The target is the phospholipid transport system transporter-binding protein from Moraxellaceae.

Target sequence: MSNVATLTMQNTRLHLGGVVHFDNAEKVCQDGLELLKKSPNPLIVDMQALESSSSVVIAILLRWMRAANQAQQRLCIANMPDKLRAIVRVSGLTDAFSEVD

Starting antibody Fv, numbered sequentially along each chain: VH: DVQLQESGPSLVKPSQTLSLTCSVTGDSISKGSWSWIRKFPGNRLEYMGFVLQEDFQRYNPSLKSRISITRDTSKNQYYLDLNSVTTEDTATYYCANSGAFYWGQGTLVTVSA VL: DIVLTQSPATLSVTPGNSVSLSCRASQSVSDNLHWYQQKSHESPRLLIKYADELGSGIPSRFSGSGSGTDFTLSINSVETEDFGMYFCQQSRIQIRTFGGGTKLEIK

Predicted complex (target, then binder):
Amino acid sequence: MSNVATLTMQNTRLHLGGVVHFDNAEKVCQDGLELLKKSPNPLIVDMQALESSSSVVIAILLRWMRAANQAQQRLCIANMPDKLRAIVRVSGLTDAFSEVD
Amino acid sequence: DVQLQESGPSLVKPSQTLSLTCSVTGDSISKGSWSWIRKFPGNRLEYMGFVLQEDFQRYNPSLKSRISITRDTSKNQYYLDLNSVTTEDTATYYCANSGAFYWGQGTLVTVSA
Amino acid sequence: DIVLTQSPATLSVTPGNSVSLSCRASQSVSDNLHWYQQKSHESPRLLIKYADELGSGIPSRFSGSGSGTDFTLSINSVETEDFGMYFCQQSRIQIRTFGGGTKLEIK
């Protein structure tokens, strides 16, 4: 299912999976912003099931990070795909994201 | 060819605010992460904090509410304000883009009565 | 806070010999560990990024290894220009932190 994104809270982690692209990005972003309001601190966004690595995903993560910061909530990333990490590094955004596990 | 240059006073009195400017050429500060780092006498380095695109800032907890890092993208400059300084704030101050591993030359600031 | 502990604090070496410098992290930093050299009156100079990637323009006698919590900077056949301070830095957990440094000096 190459055009389906999933966002589910499981085991105190927010699991981002599937394919995120410009057509579904805003809905994924808004769904995550709503989930942040009722999430643990720290919230861990787990990307093990993520099948896409693009600047669209980074944009969503930055919006979530800003919202979490305003609410004094810490947001960390688990299982960031190597391709996405490479994009983060060349974009000069490594300091935006704390990684765990 | 990216260059970062610190400017500001070299002597500040206790209880005053230390204010420094980093002027950047060869890259735009509107993107990426722009930081301040200081080196104390005795060669201890401390990462003070950064400002990121979209006005996201994060500061070293050891500095608490004393620190502010801001930017002016129209001047391609970013700034350090450190309030209520003491002699323990005497250090060489560097501006840096740590994600790209660029450092300014550093400026020594002495806090003395 | 991630604490980085560098050892030894001072290392005396005769030029031509090889040395290893240690950096230990209080918790895993994966490969997000960087090494800098700082000579007197200079800004820090990147030597190794991401545990083992040689910085631009850095001589191949420098190398890095390790992952997780234990990291090593190796200098094969130390040259006289290599004397100075060496710092590790982690970038996995904000805020970045530095080790206390190792001074490499002539024996």
């Amino acid at each position: 299912m190459s055009n389906v994104a999933t966002l589910t809270m499981q085991n105190t982690r927010l699991h981002l999976g599937g394919v995120v692209h410009f057509d579904n990005a805003e809905k994924v972003c808004q769904d995550g912003l709503e989930l942040l309001k009722k999430s643990p601190n720290p919230l861990i966004v787990d990307m093990q099931a993520l099948e896409s690595s693009s600047s669209v995903v980074i944009a969503i993560l930055l919006r979530w990070m800003r919202a979490a910061n305003q609410a004094q909530q810490r947001l960390c990333i688990a299982n960031m795909p190597d391709k996405l990490r490479a994009i983060v590094r060349v974009s000069g955004l490594t300091d935006a994201f704390s990684e765990v596990d | 060819d990216v260059q970062l240059q610190e400017s500001g006073p070299s002597l500040v009195k206790p209880s005053q605010t230390l204010s420094l400017t980093c002027s950047v050429t060869g890259d735009s500060i509107s993107k990426g992460s722009w930081s301040w780092i200081r080196k104390f006498p005795g060669n201890r380095l401390e990462y003070m904090g950064f400002v990121l695109q979209e006005d996201f800032q994060r500061y070293n907890p050891s500095l608490k509410s004393r620190i502010s890092i801001t930017r002016d993208t129209s001047k391609n400059q970013y700034y350090l304000d450190l309030n209520s300084v003491t002699t323990e704030d005497t250090a060489t101050y560097y501006c840096a883009n740590s994600g790209a591993f660029y450092w300014g030359q550093g400026t020594l600031v002495t806090v003395s009565a | 806070d991630i604490v980085l502990t560098q050892s030894p604090a001072t290392l005396s070496v005769t030029p031509g010999n090889s040395v290893s410098l240690s950096c230990r992290a209080s918790q895993s930093v994966s490969d997000n560990l960087h090494w800098y050299q700082q000579k007197s009156h200079e800004s820090p100079r990147l030597l190794i990024k991401y545990a083992d990637e040689l910085g631009s323009g850095i001589p191949s006698r420098f190398s890095g290894s390790g992952s997780g919590t234990d990291f090593t900077l190796s200098i094969n056949s130390v040259e006289t220009e290599d004397f100075g301070m060496y710092f590790c830095q982690q970038s996995r957990i904000q805020i970045r932190t530095f080790g206390g440094g190792t001074k490499l000096e002539i024996k």

Every structure and binding outcome here was computed, not measured.

In round 1, light Gln94Ser was expected to improve binding, and it became the current lead. This CDR-L3 glutamine had rested against target Asp95 and hydrogen-bonded to it. Serine gave that up, kept a backbone bond to target Ser98 and added one to target Arg74. Light Arg92 also gained a salt bridge to target Glu99, and heavy Glu54 a backbone bond to target Arg66, so the smaller side chain may have let the loops settle better.

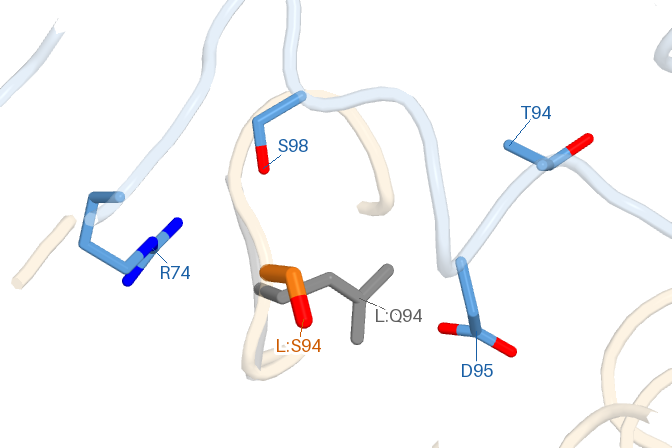
Light Gln94Ser, with the old side chain gray, the new one orange, and target Arg74, Thr94, Asp95 and Ser98 blue. Each close-up shows one of several predicted models, with close polar atoms joined by dashes; some don't hold up in repeat predictions, and the text doesn't count them.

The light Arg96His variant of round 2 looked like a far worse binder than the current lead in the prediction. Arg96, in CDR-L3, had formed a salt bridge with target Asp95, and the variant could not be placed reliably. Histidine is shorter and mostly neutral, so it probably could not replace that pairing.

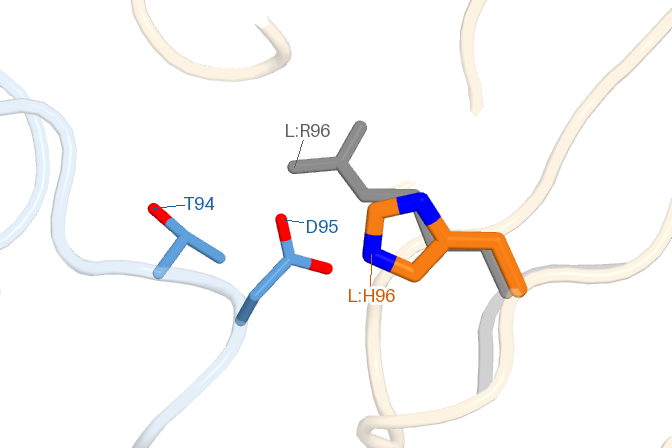
Light Arg96His laid onto the earlier pose, beside target Thr94 and Asp95.

Heavy Phe56Glu + Gly99Val, applied in round 3, yielded a much looser predicted binder. In CDR-H2, Phe56 had lain across target Met65, Arg66, Asn69 and Ala96, whereas glutamate reached only Asn69. The CDR-H3 valine gained contact with target Gly92, but heavy Leu52 came off target Leu93. Lost aromatic packing is a plausible cause, though the swaps were not separated.

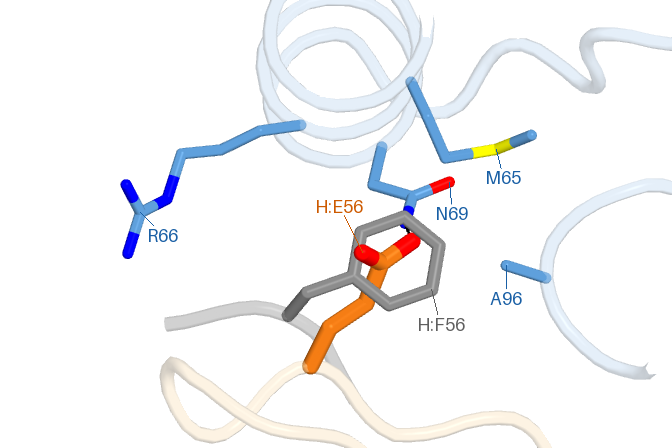
Heavy Phe56Glu with target Met65, Arg66, Asn69 and Ala96.

After light Tyr50Glu in round 4, the modelled binder held on far more loosely than the current lead. The CDR-L2 tyrosine had leaned on target Arg89. Glutamate hardly reached that arginine despite its complementary charge, and light Asp31 and Asn32 lost their bonds to it too. New contacts elsewhere did not compensate, suggesting that the ring's flat surface mattered more than another negative charge.

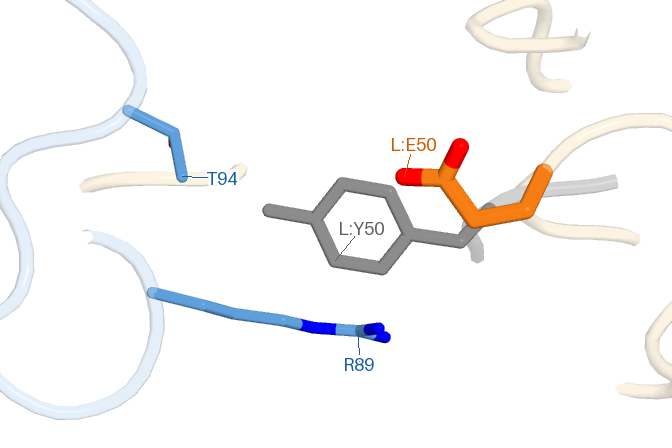
Light Tyr50Glu near target Arg89 and Thr94.

With heavy Phe56Trp + light Arg92Lys in round 5, the binder was predicted to hold the target less firmly. Tryptophan kept target Met65 and Asn69 but lost Arg66 and Ala96. In CDR-L3, Arg92 had hydrogen-bonded to the backbone of target Glu99 and formed salt bridges with target Glu99 and Asp101, while lysine merely rested against Glu99. Heavy Ser33 also lost its bond to target Asp95. Either swap could have contributed.

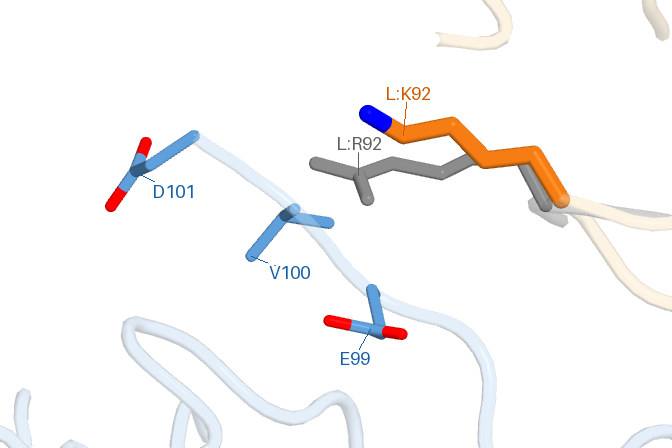
Light Arg92Lys beside target Glu99, Val100 and Asp101.

In round 6, heavy Gly32Asn + Phe50Trp was expected to weaken binding greatly. Gly32, in CDR-H1, had grazed target Ser91 and Gly92, and Phe50, in CDR-H2, had sat against target Asp95. Both swaps added bulk, so crowding is possible, but no dependable complex emerged to show it.

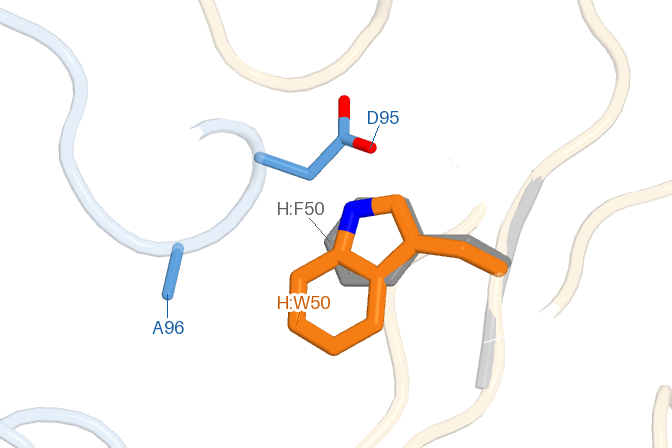
Heavy Phe50Trp laid onto the earlier pose, with target Asp95 and Ala96.

Round 7's heavy Phe50Arg variant looked, computationally, like a far worse binder than the current lead. An arginine beside target Asp95 might seem a natural partner, yet no trustworthy arrangement was found. The site may need a compact, nonpolar ring more than a flexible, charged chain.

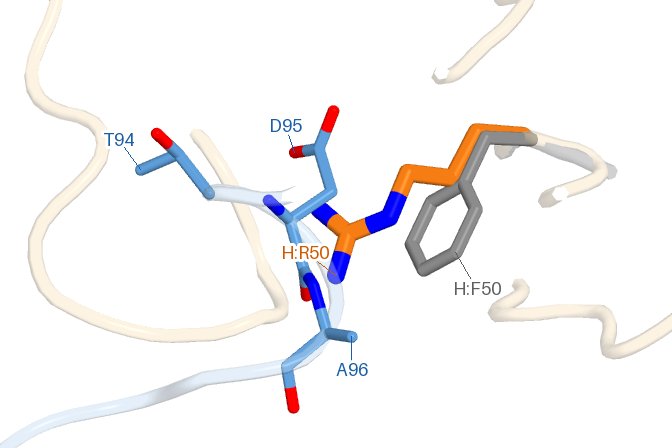
Heavy Phe50Arg laid onto the earlier pose, with target Thr94, Asp95 and Ala96.

Light Arg92Lys, applied alone in round 8, yielded a looser predicted binder. Lysine retained packing and main-chain pairing with target Glu99, but lost the salt bridges and the side-chain bond to that residue's backbone. Heavy Ser33 and Glu54 lost hydrogen bonds as well. Positive charge was apparently not enough without arginine's reach and forked hydrogen-bonding tip, and this swap alone could account for round 5.

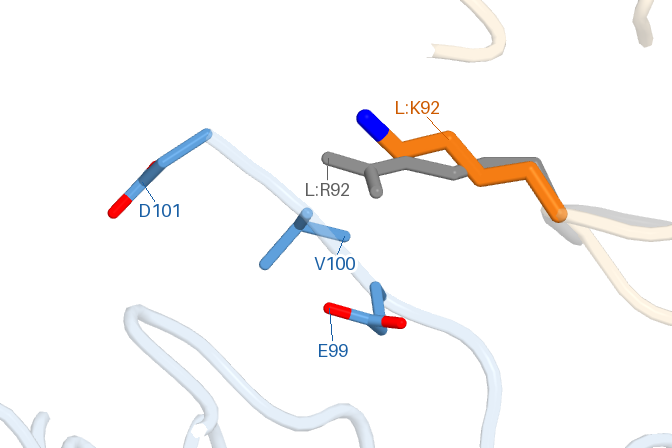
Light Arg92Lys with target Glu99, Val100 and Asp101.

After light Arg92Asp + Ile93Val in round 9, the computed grip was far looser than the current lead's, and the binder's placement was uncertain. Ile93 had only brushed target Ser98, Glu99 and Val100. The likelier culprit, though not isolated, was aspartate bringing negative charge toward target Glu99 and Asp101.

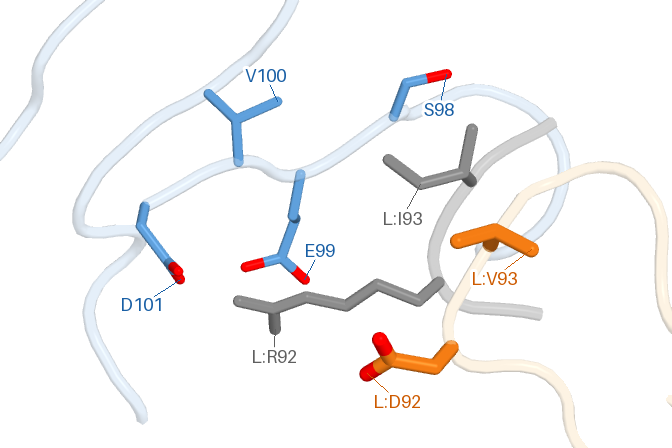
Light Arg92Asp + Ile93Val along target Ser98, Glu99, Val100 and Asp101.

With light Arg92Phe in round 10, the modelled binder held the target much less firmly. The ring still lay against target Glu99 but made none of arginine's hydrogen bonds or salt bridges. Filling the space seemed to count for little beside this acidic stretch.

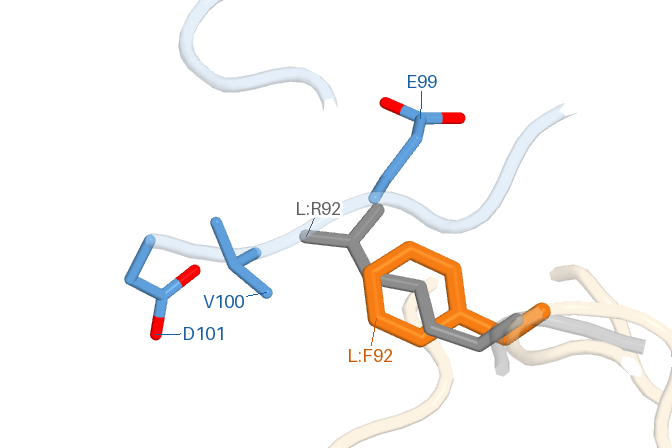
Light Arg92Phe next to target Glu99, Val100 and Asp101.

In round 11, heavy Gly32Ser + light Asp31Asn was expected to improve binding, and both swaps joined light Gln94Ser in the current lead. Serine nestled against target Gly92, which glycine had only skimmed. Heavy Ser98 gained a bond to that same residue's backbone, while heavy Phe50 and Arg58 engaged target Ala96. In CDR-L1, asparagine gave up the salt bridge to target Arg89, and light Asn32 lost its bond there too. Closer heavy-chain contact may have outweighed those losses, but neither swap can be credited alone.

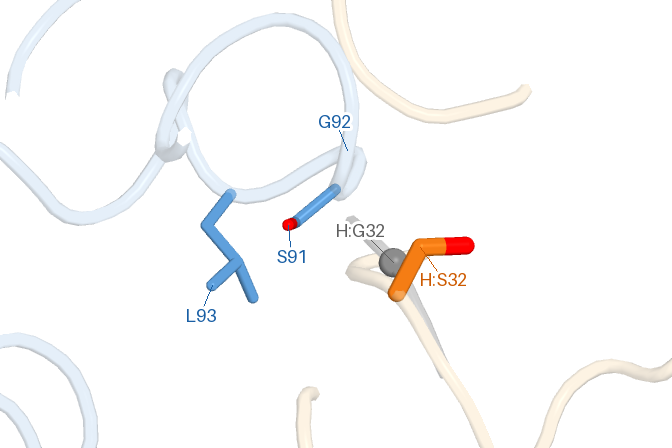
Heavy Gly32Ser with target Ser91, Gly92 and Leu93.

The heavy Asp55Ser variant of round 12 looked like neither a better nor a worse predicted binder than the current lead, and was not kept. The CDR-H2 aspartate had scarcely met target Arg66. Serine's backbone bonded to target Gln70, and heavy Arg58 bonded to target Asn69. Such bonds may add little when they merely replace bonds to water.

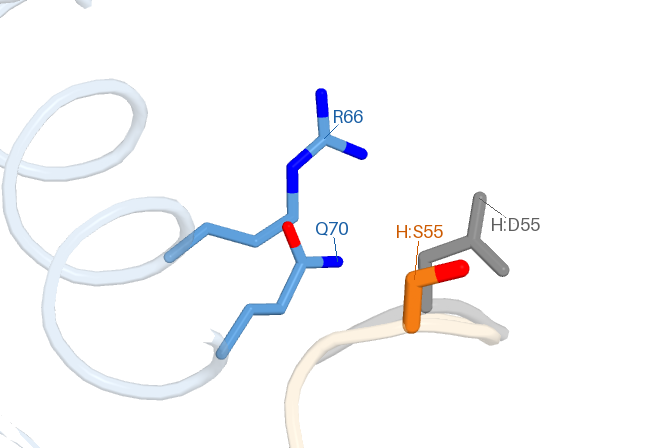
Heavy Asp55Ser near target Arg66 and Gln70.

Heavy Arg58Tyr, applied in round 13, yielded a far looser predicted binder with no reliable binding geometry. This CDR-H2 arginine had donated a hydrogen bond to the backbone of target Ala96. A rigid ring probably could not follow the same path to that carbonyl.

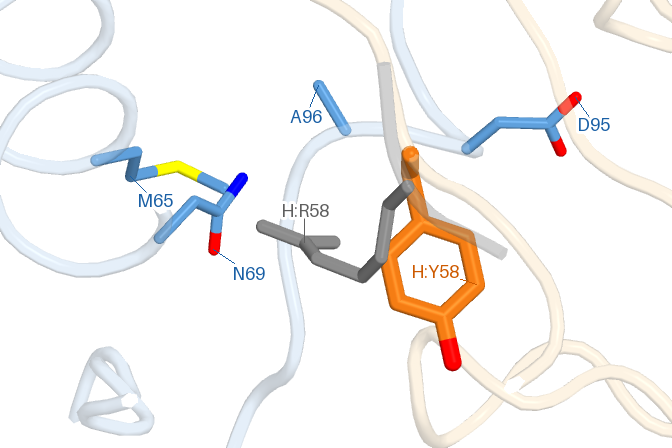
Heavy Arg58Tyr among target Met65, Asn69, Asp95 and Ala96.

After heavy Phe56Asp in round 14, the modelled binder held on more loosely than the current lead. Aspartate kept contact with target Arg66 but left target Met65, Asn69 and Ala96. Heavy Glu54 gained a salt bridge to that arginine, while heavy Leu52 and Ser98 lost their hold on target Leu93 and Gly92, respectively. As in round 3, an acid seemed a poor substitute for broad nonpolar contact.

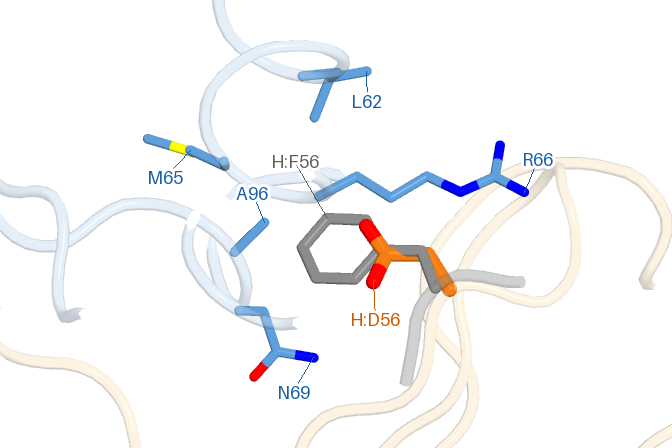
Heavy Phe56Asp with target Leu62, Met65, Arg66, Asn69 and Ala96.

With heavy Gln57Asn + light Arg92Tyr in round 15, the binder was predicted to hold the target far less firmly, and its position was unresolved. Gln57, in CDR-H2, had bonded to target Asn69 through its own backbone, which asparagine could in principle preserve. Losing arginine's bonds to target Glu99 and Asp101 was the stronger suspect, given the earlier swaps there.

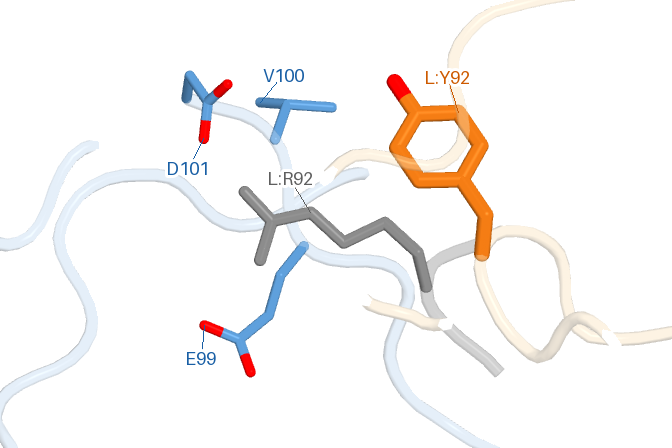
Light Arg92Tyr beside target Glu99, Val100 and Asp101.

In round 16, heavy Phe50Tyr + Leu52Ile was expected to weaken binding sharply. Tyrosine added a bond to the backbone of target Asp95, and isoleucine still touched target Leu93. However, heavy positions 50 and 56 both lost target Ala96, and heavy Ser33 came away from target Asp95. Even these conservative CDR-H2 swaps may have disturbed a close fit, although their separate effects are unknown.

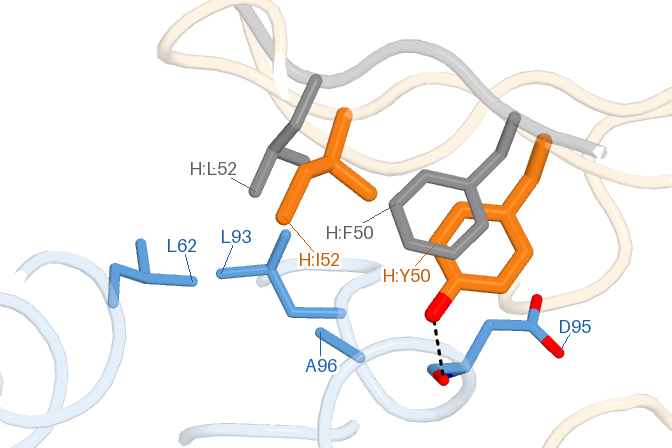
Heavy Phe50Tyr + Leu52Ile with target Leu62, Leu93, Asp95 and Ala96.

The best design overall came from round 11 and carried heavy Gly32Ser + light Asp31Asn + light Gln94Ser. It was predicted to bind far better than the start, with a confidently modelled interface.

Its sequence: VH: DVQLQESGPSLVKPSQTLSLTCSVTGDSISKSSWSWIRKFPGNRLEYMGFVLQEDFQRYNPSLKSRISITRDTSKNQYYLDLNSVTTEDTATYYCANSGAFYWGQGTLVTVSA VL: DIVLTQSPATLSVTPGNSVSLSCRASQSVSNNLHWYQQKSHESPRLLIKYADELGSGIPSRFSGSGSGTDFTLSINSVETEDFGMYFCQQSRISIRTFGGGTKLEIK

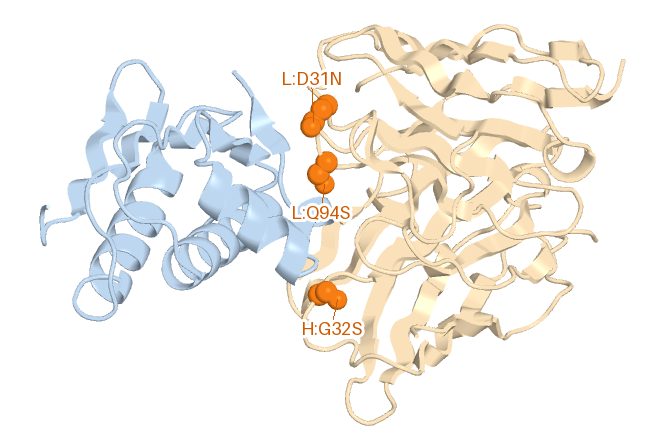
The whole final complex, with the target pale blue, the binder pale orange and side chains that differ from the start as orange spheres.

For this target, the predictions favor a binder that grips the stretch from Gly92 to Asp101, centered on Asp95. Arginine suits three positions: light 96 for target Asp95, light 92 for target Glu99 and Asp101, and heavy 58 for the backbone of target Ala96. Heavy Ser33 and Tyr47 add hydroxyl bonds to target Asp95.

For packing, they favor heavy Phe50 over target Asp95 and Ala96, heavy Leu52 on target Leu93, heavy Phe56 across the target helix bearing Met65 and Asn69, and light Tyr50 on target Arg89. Small serines suit light 94 and, at least alongside light Asn31, heavy 32.

They argue against trading those rings for charged side chains just because an opposite charge is nearby, and against replacing the arginines, even with lysine at light 92. Larger rings at heavy 50 and 56 also deserve caution, though they were only tried together with other swaps.